# Antibody side chains at the surface of ICEBs1 excisionase

An arginine projects from a helix of ICEBs1 excisionase, from Erysipelotrichaceae, and meets both chains of the antibody Fv reviewed here. Around it lie serines, acidic residues and patches of nonpolar side chains. All structures and binding outcomes below come from computation, not from measurement.

Target sequence: MEESIMLITVDEIMTLFGISRSSAYRIISDLNQSLKEKGYRTVQGKTSRKFFYENYYIHNTEVSHHVSV

Starting design: VH: QVQLQQSGPRLVRPSQTLSLTCAISGDSVSKLLLDWSWIRQSPSRGLEWLGRTNYSVKWSNDYAVSVKSRITVNPDTSRNQFTLQLNSVTPEDTALYYCARLSLRLSLAAFDYWGQGTLVTVSS VL: QSALTQPASVSGSPGQSITISCTGTSSDVGLIDEVSWYQQHPDKAPKVLLYDVSKRPSGVSSRFSGSKSGNTASLTISGLQAEDQADYHCSSLAKNFLLVFGGGTKLTVL

Numbering runs sequentially along each chain and follows no antibody convention. The arginine is target R26. In the starting design it forms a salt bridge with heavy-chain D35, hydrogen bonds to heavy-chain N54, and lies against light-chain F97 and the like-charged heavy-chain R52. Each trial makes one or two swaps in the best design so far, called the incumbent, and is judged against it.

## The F17 region and neighboring contacts

Trial 1 makes two swaps in CDR-H1, heavy-chain L33→Y and D35→Q. L33 rests against target F17 and I27, while D35 pairs with target R26. The variant ranks far worse, and the starting design remains the incumbent. No reliable pose emerges. A bulkier ring may crowd the nonpolar patch, and a neutral amide cannot keep the salt bridge, but this trial cannot separate those costs.

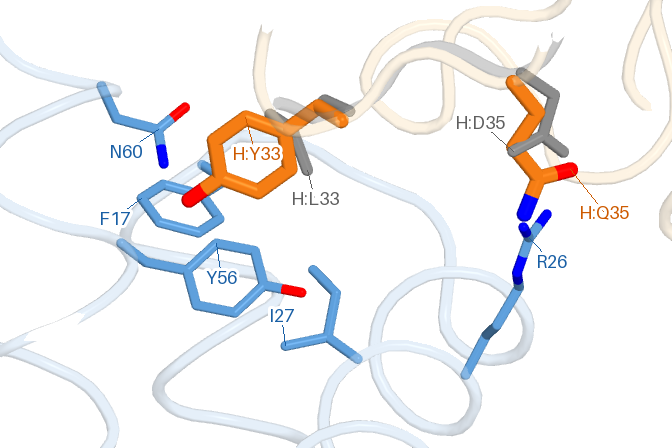
Heavy-chain L33→Y and D35→Q laid onto the earlier pose, with old side chains gray, new ones orange, and target residues including F17, R26 and I27 blue. The close-ups each come from a single predicted structure, whose polar contacts are dashed; the discussion ignores those that don't recur across predictions.

Trial 2 combines heavy-chain L33→I, at the same contact with target F17 and I27, with heavy-chain K58→V in CDR-H2, where the lysine forms a salt bridge to target E37. Predicted binding is greatly reduced. The new contacts are uncertain. Isoleucine is as nonpolar as leucine but branches closer to the backbone, and valine has no charge, so either shape or the lost ion pair could be responsible.

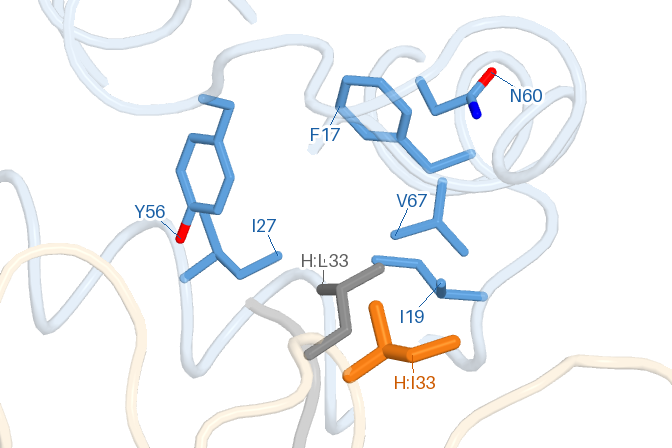
Heavy-chain L33→I near target F17, I19, I27 and Y56.

Trial 3 moves to CDR-H3 with heavy-chain R105→I. The arginine only grazes target F17, G18 and I19. Predicted binding is essentially unchanged, and the swap is not kept. Isoleucine makes similarly faint contact with target G18 and I19, which suggests that the positive charge contributes little and that isoleucine adds no useful packing in its place.

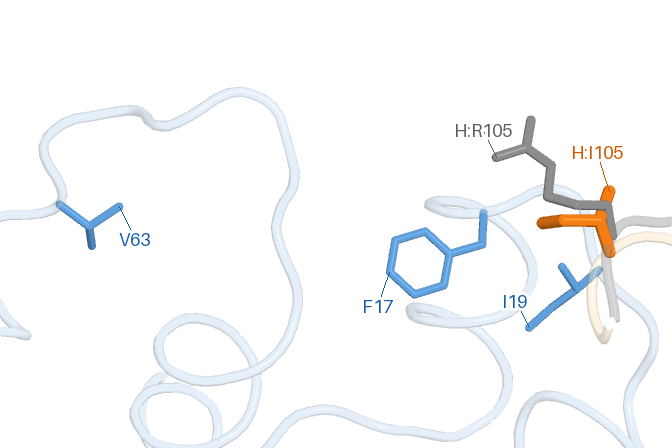
Heavy-chain R105→I beside target F17, I19 and V63.

Trial 4 pairs heavy-chain R105→F with light-chain E34→N in CDR-L1. R105 skims target F17 through I19, whereas E34 hydrogen bonds to target S20 and S22, including the backbone of S22. The pair is disfavored by the calculation and gives no dependable pose. Asparagine is shorter than glutamate and uncharged, so it may serve the serines less well, though the result cannot be assigned to either swap alone.

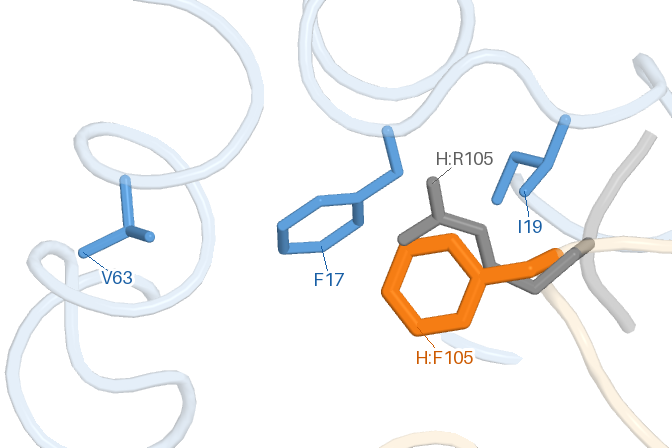
Heavy-chain R105→F with target F17, I19 and V63.

Trial 5 tests heavy-chain L106→T, at a CDR-H3 residue that lies against target G18. The predicted effect is negative. Where the threonine would sit is unclear. Glycine leaves its backbone open to a covering side chain, and leucine plausibly covers it better than a shorter, more polar residue can.

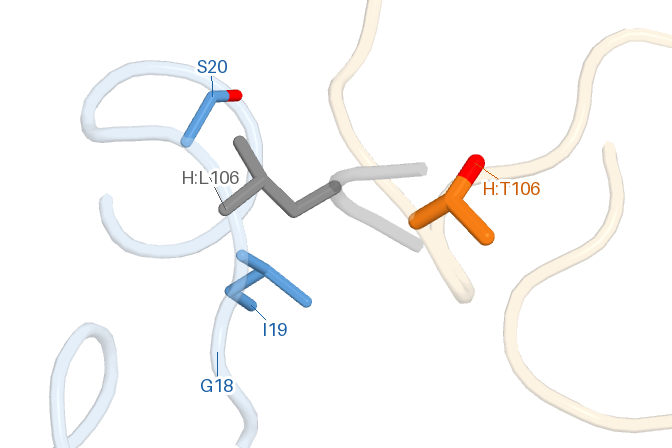
Heavy-chain L106→T alongside target G18, I19 and S20.

Trial 6 makes heavy-chain L33→Y by itself, replacing the leucine that meets target F17 and I27. It is expected to hurt badly, and the complex cannot be modelled with confidence. This swap is therefore enough to produce a large loss like that of trial 1, which leaves the effect of heavy-chain D35→Q unknown. The likely problem is a large ring and a polar hydroxyl in a space that suits leucine.

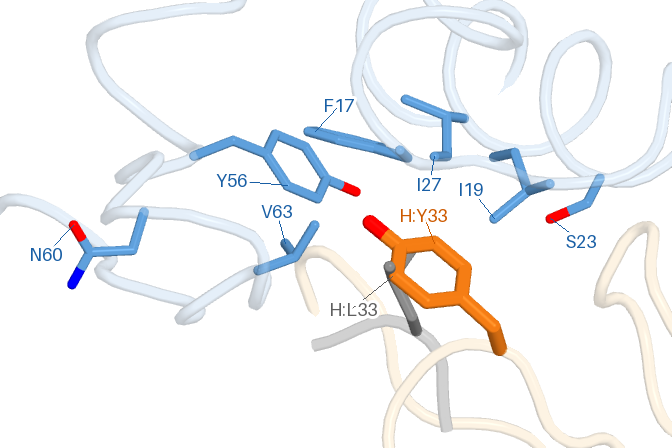
Heavy-chain L33→Y among target residues including F17, I19, I27 and Y56.

Trial 7 joins heavy-chain L32→F with heavy-chain L106→S. L32, in CDR-H1, contacts target Y56 and H59, and L106 covers target G18. The calculation strongly disfavors the combination and leaves its contacts unresolved. Serine may share the shortcoming of threonine at heavy-chain position 106, so the result says little about the phenylalanine alone.

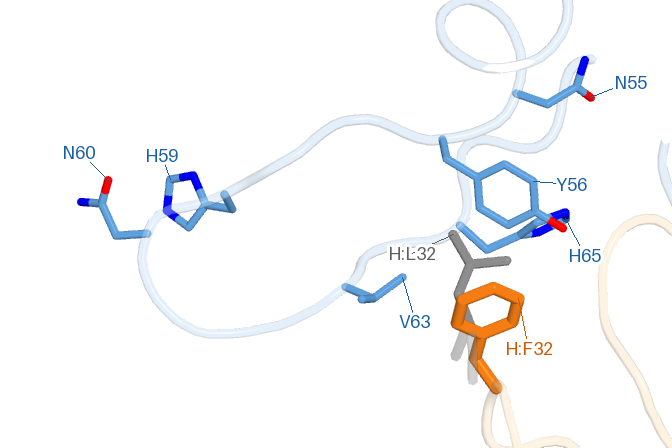
Heavy-chain L32→F near target N55, Y56 and H59.

## Polar contacts and the nonpolar patch

Trial 8 changes two charged residues, through heavy-chain K58→N and light-chain E34→T. The lysine pairs with target E37, and the glutamate accepts hydrogen bonds from target S20 and S22. This variant ranks far worse. It has no trustworthy pose, but both replacements are shorter and neutral, so polarity alone may be insufficient at one or both positions.

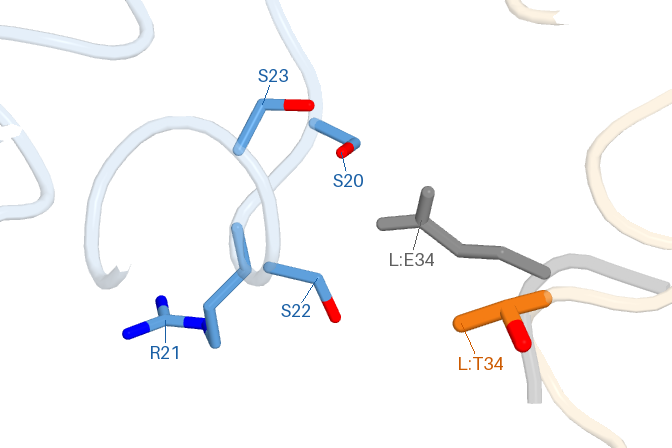
Light-chain E34→T laid onto the earlier pose, with target S20, R21, S22 and S23.

Trial 9 alters the adjacent CDR-H1 leucines with heavy-chain L32→N and L33→V. The first touches target Y56 and H59, the second target F17 and I27. Predicted binding is sharply reduced. Although the new arrangement is uncertain, both swaps remove nonpolar surface, and poorer coverage of the target's aromatic side chains is a reasonable explanation.

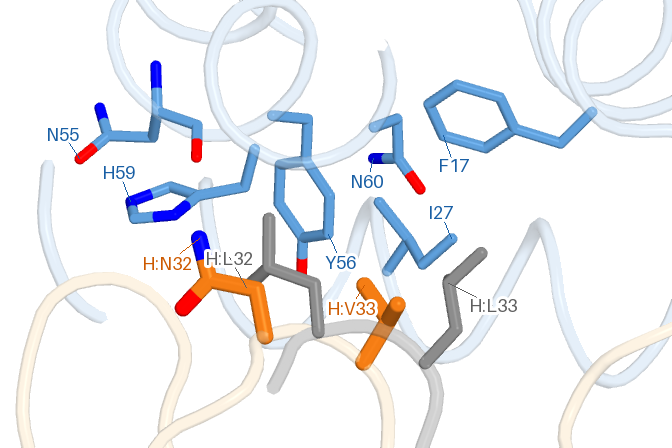
Heavy-chain L32→N and L33→V laid onto the earlier pose, near target F17, I27, Y56 and H59.

Trial 10 makes heavy-chain R105→S, where the arginine lightly brushes target F17, G18 and I19. The swap is expected to hurt, so the starting design is still the incumbent. No firm pose is available. Since isoleucine is tolerated here and serine is not, the useful part of arginine may be its hydrocarbon stem.

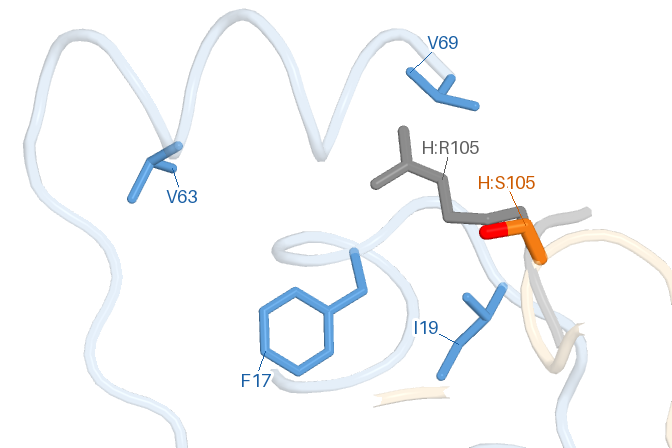
Heavy-chain R105→S with target F17, I19, V63 and V69.

## The helix around R26

Trial 11 combines heavy-chain S60→L in CDR-H2 with heavy-chain L104→H in CDR-H3. S60 has no steady contact with the target, and L104 only just reaches target I19, S23 and R26. Predicted binding is improved, and both swaps enter the incumbent. L60 now rests against target D30, while H104 makes a hydrogen bond with target S23 that involves the backbone. Added reach at one position and a polar partner at the other could each help, and their shares are unknown.

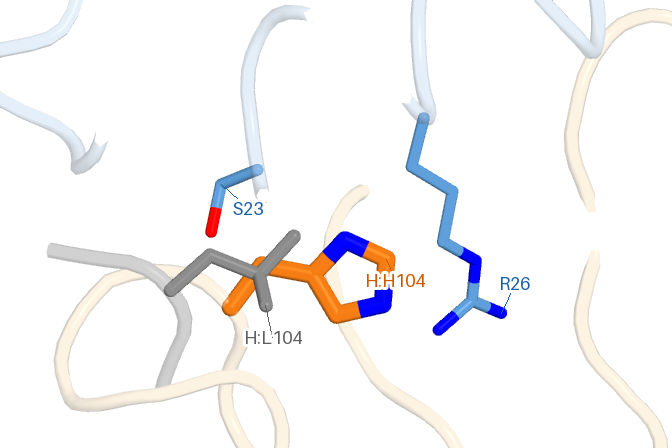
Heavy-chain L104→H beside target S23 and R26.

Trial 12 introduces two tyrosines, heavy-chain N54→Y in CDR-H2 and light-chain I32→Y in CDR-L1. N54 hydrogen bonds to target R26, while I32 makes no lasting contact. The pair is favored by the calculation and carried forward. Heavy-chain Y54 lies against target R26 and D30 and hydrogen bonds to D30, and light-chain Y32 reaches target S22. Tyrosine probably suits this polar helix because it offers a broad ring together with a hydroxyl, though neither swap is tested alone.

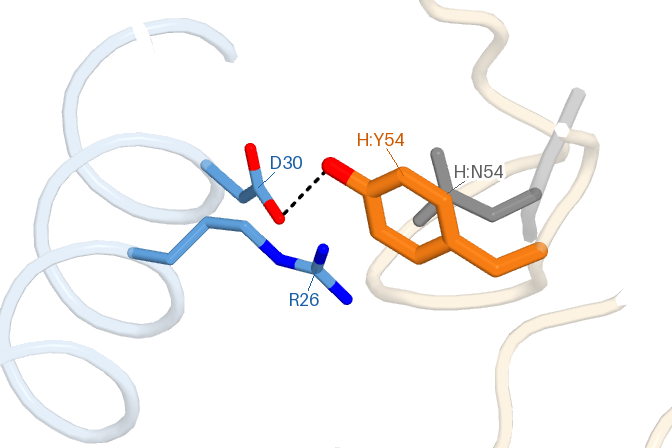
Heavy-chain N54→Y with target R26 and D30.

Trial 13 revisits two of these positions with heavy-chain H104→R and light-chain Y32→N. In the incumbent, H104 hydrogen bonds to target S23 and R26, and Y32 leans on target S22. The predicted effect is strongly negative, and neither swap is kept. The pose is unreliable, but arginine would bring more positive charge near target R26, and asparagine would give up the ring's packing surface. Either could account for the loss.

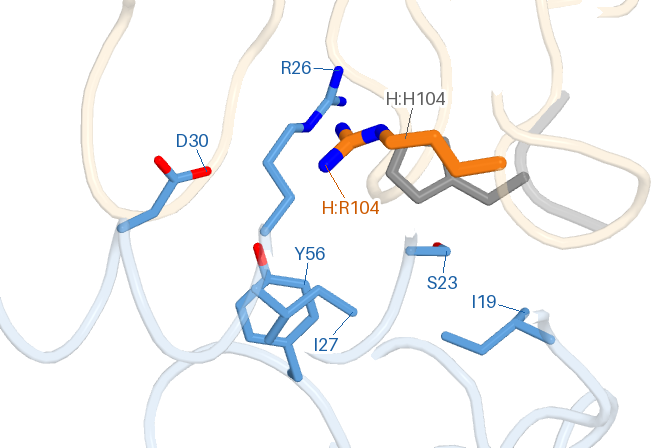
Heavy-chain H104→R laid onto the earlier pose, near target S23, R26, I27 and D30.

Trial 14 lengthens the salt-bridge partner of target R26 with heavy-chain D35→E. The variant ranks about the same, so D35 stays. Glutamate preserves the bridge. Nearby, heavy-chain H104 gains packing against target S23 but loses its hydrogen bond to R26, and heavy-chain Y54 no longer lies against that arginine. The site seems to accommodate either acid, with local adjustments that bring no net gain.

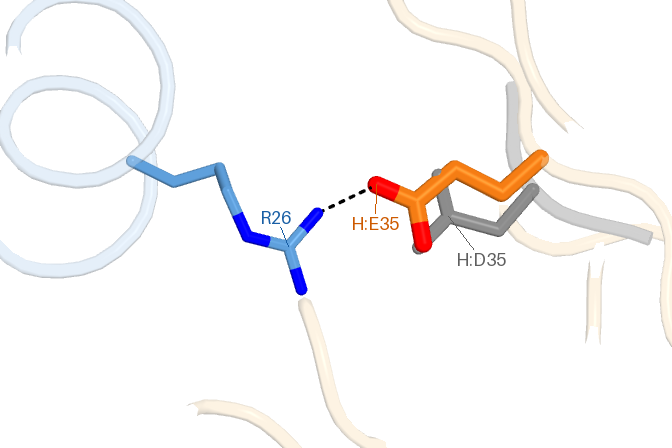
Heavy-chain D35→E with target R26.

## The flanks of the site

Trial 15 returns to CDR-H1 with heavy-chain L32→I and L33→G. Both leucines now contact target Y56, and L33 also meets target F17. Predicted binding is greatly reduced, and the leucines stay. I32 still touches target Y56, whereas G33 makes no steady contact. The emptied space at heavy-chain position 33 is the likelier cause, although the isoleucine may also contribute.

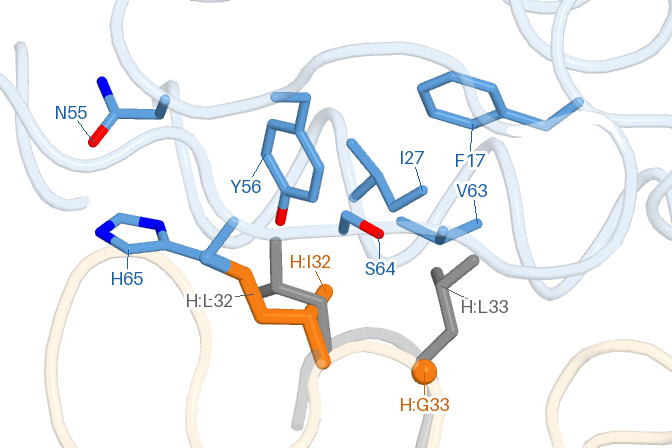
Heavy-chain L32→I and L33→G near target F17, I27, N55 and Y56.

Trial 16 makes heavy-chain R105→F alone. In this incumbent the arginine has only glancing contact with target G18, I19 and V63. The variant ranks better and becomes the incumbent. F105 settles against target F17, I19 and H66, suggesting that a flat ring covers this largely nonpolar surface more fully than arginine, isoleucine or serine. That casts suspicion on light-chain E34→N in trial 4, although the surrounding design has changed since then.

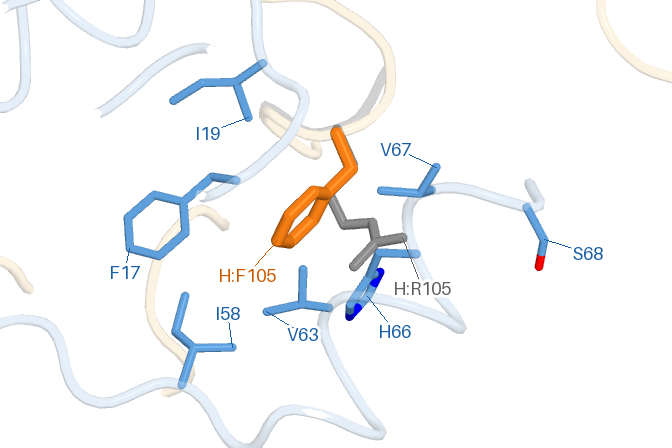
Heavy-chain R105→F among target residues including F17, I19, V63 and H66.

Trial 17 combines heavy-chain V57→G in CDR-H2 with heavy-chain L108→P in CDR-H3. V57 sits among target L31, S34, F51 and N55, and L108 lies against target S22 and S23. Predicted binding is about unchanged, and the incumbent stands. G57 merely grazes target L31 and N55, while P108 contacts target S20. Elsewhere, heavy-chain L33 gains contact with target I19, heavy-chain S56 gains a hydrogen bond to target D30, and light-chain E34 loses its packing against target S22. The gains may offset the losses, but the contacts do not clearly explain why removing the valine is tolerated.

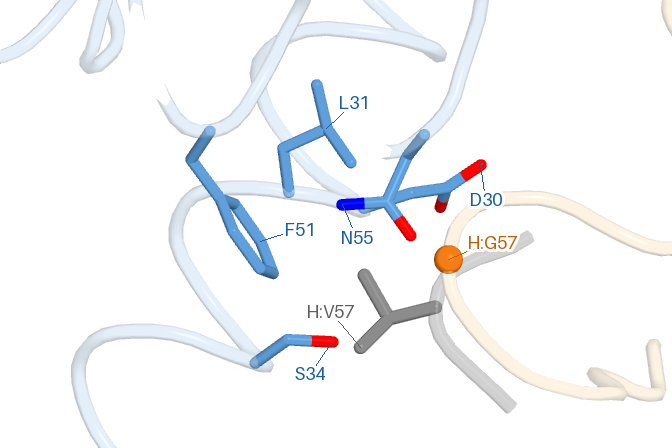
Heavy-chain V57→G with target D30, L31, S34, F51 and N55.

Trial 18 makes light-chain E34→L, replacing the glutamate that hydrogen bonds to target S20 and S22 and rests against S22. The swap is strongly disfavored by the calculation and is not kept. No convincing pose results. Leucine has comparable bulk but its side chain cannot accept hydrogen bonds, so the serines probably need a polar partner. The losses in the paired trials with asparagine and threonine are consistent with a further need for glutamate's length or charge.

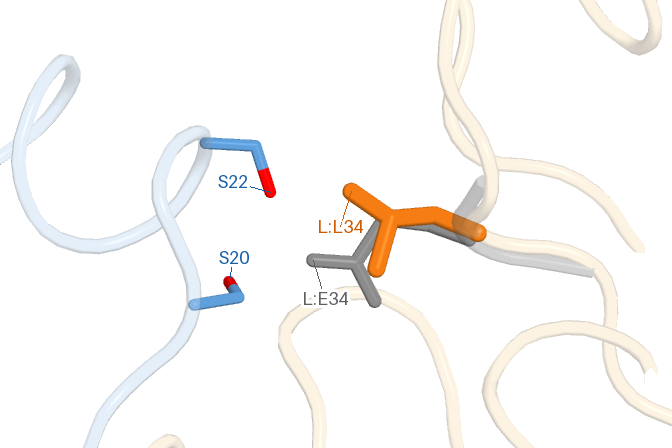
Light-chain E34→L laid onto the earlier pose, beside target S20 and S22.

## The whole interface

The best design overall is the incumbent from trial 16. It carries heavy-chain N54→Y, S60→L, L104→H and R105→F, together with light-chain I32→Y. It ranks far better than the start, and its interface is predicted with confidence.

Final design: VH: QVQLQQSGPRLVRPSQTLSLTCAISGDSVSKLLLDWSWIRQSPSRGLEWLGRTYYSVKWLNDYAVSVKSRITVNPDTSRNQFTLQLNSVTPEDTALYYCARLSHFLSLAAFDYWGQGTLVTVSS VL: QSALTQPASVSGSPGQSITISCTGTSSDVGLYDEVSWYQQHPDKAPKVLLYDVSKRPSGVSSRFSGSKSGNTASLTISGLQAEDQADYHCSSLAKNFLLVFGGGTKLTVL

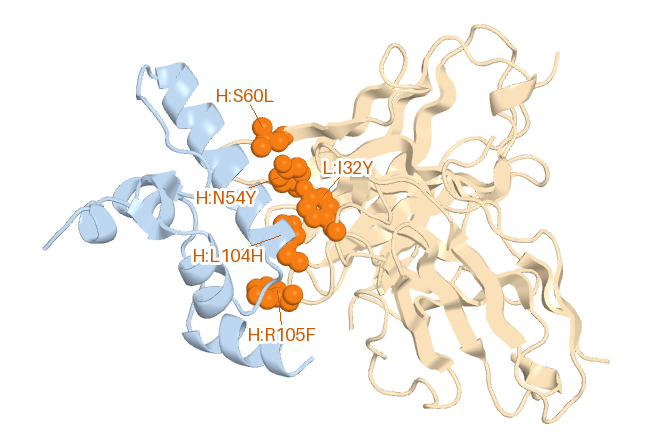
The whole final complex, with the target pale blue, the binder pale orange, and side chains that differ from the start as orange spheres.

The predictions favor a binder that covers the target's nonpolar patch with well-fitted side chains. Leucine at heavy-chain 33 meets target F17, I27, Y56 and I58, and phenylalanine at heavy-chain 105 meets target F17, I19 and H66. Single swaps support both choices, as well as leucine at heavy-chain 106. Leucine at heavy-chain 32, against target Y56, is supported only by paired swaps.

Along the polar helix, the predictions favor glutamate at light-chain 34 for target S22 and nearby S20, and accept either acid at heavy-chain 35 for target R26. Histidine at heavy-chain 104 and leucine at heavy-chain 60 are favored as a pair, as are the tyrosines at heavy-chain 54 and light-chain 32. Heavy-chain K58 is a sensible partner for target E37, though its contribution is never isolated, while heavy-chain 57 and 108 tolerate at least one joint change.

The calculations argue against tyrosine at heavy-chain 33, and every variant with a smaller or differently branched residue there also ranks far worse. They likewise disfavor small polar side chains at heavy-chain 105 and 106, and the loss of the carboxylate at light-chain 34.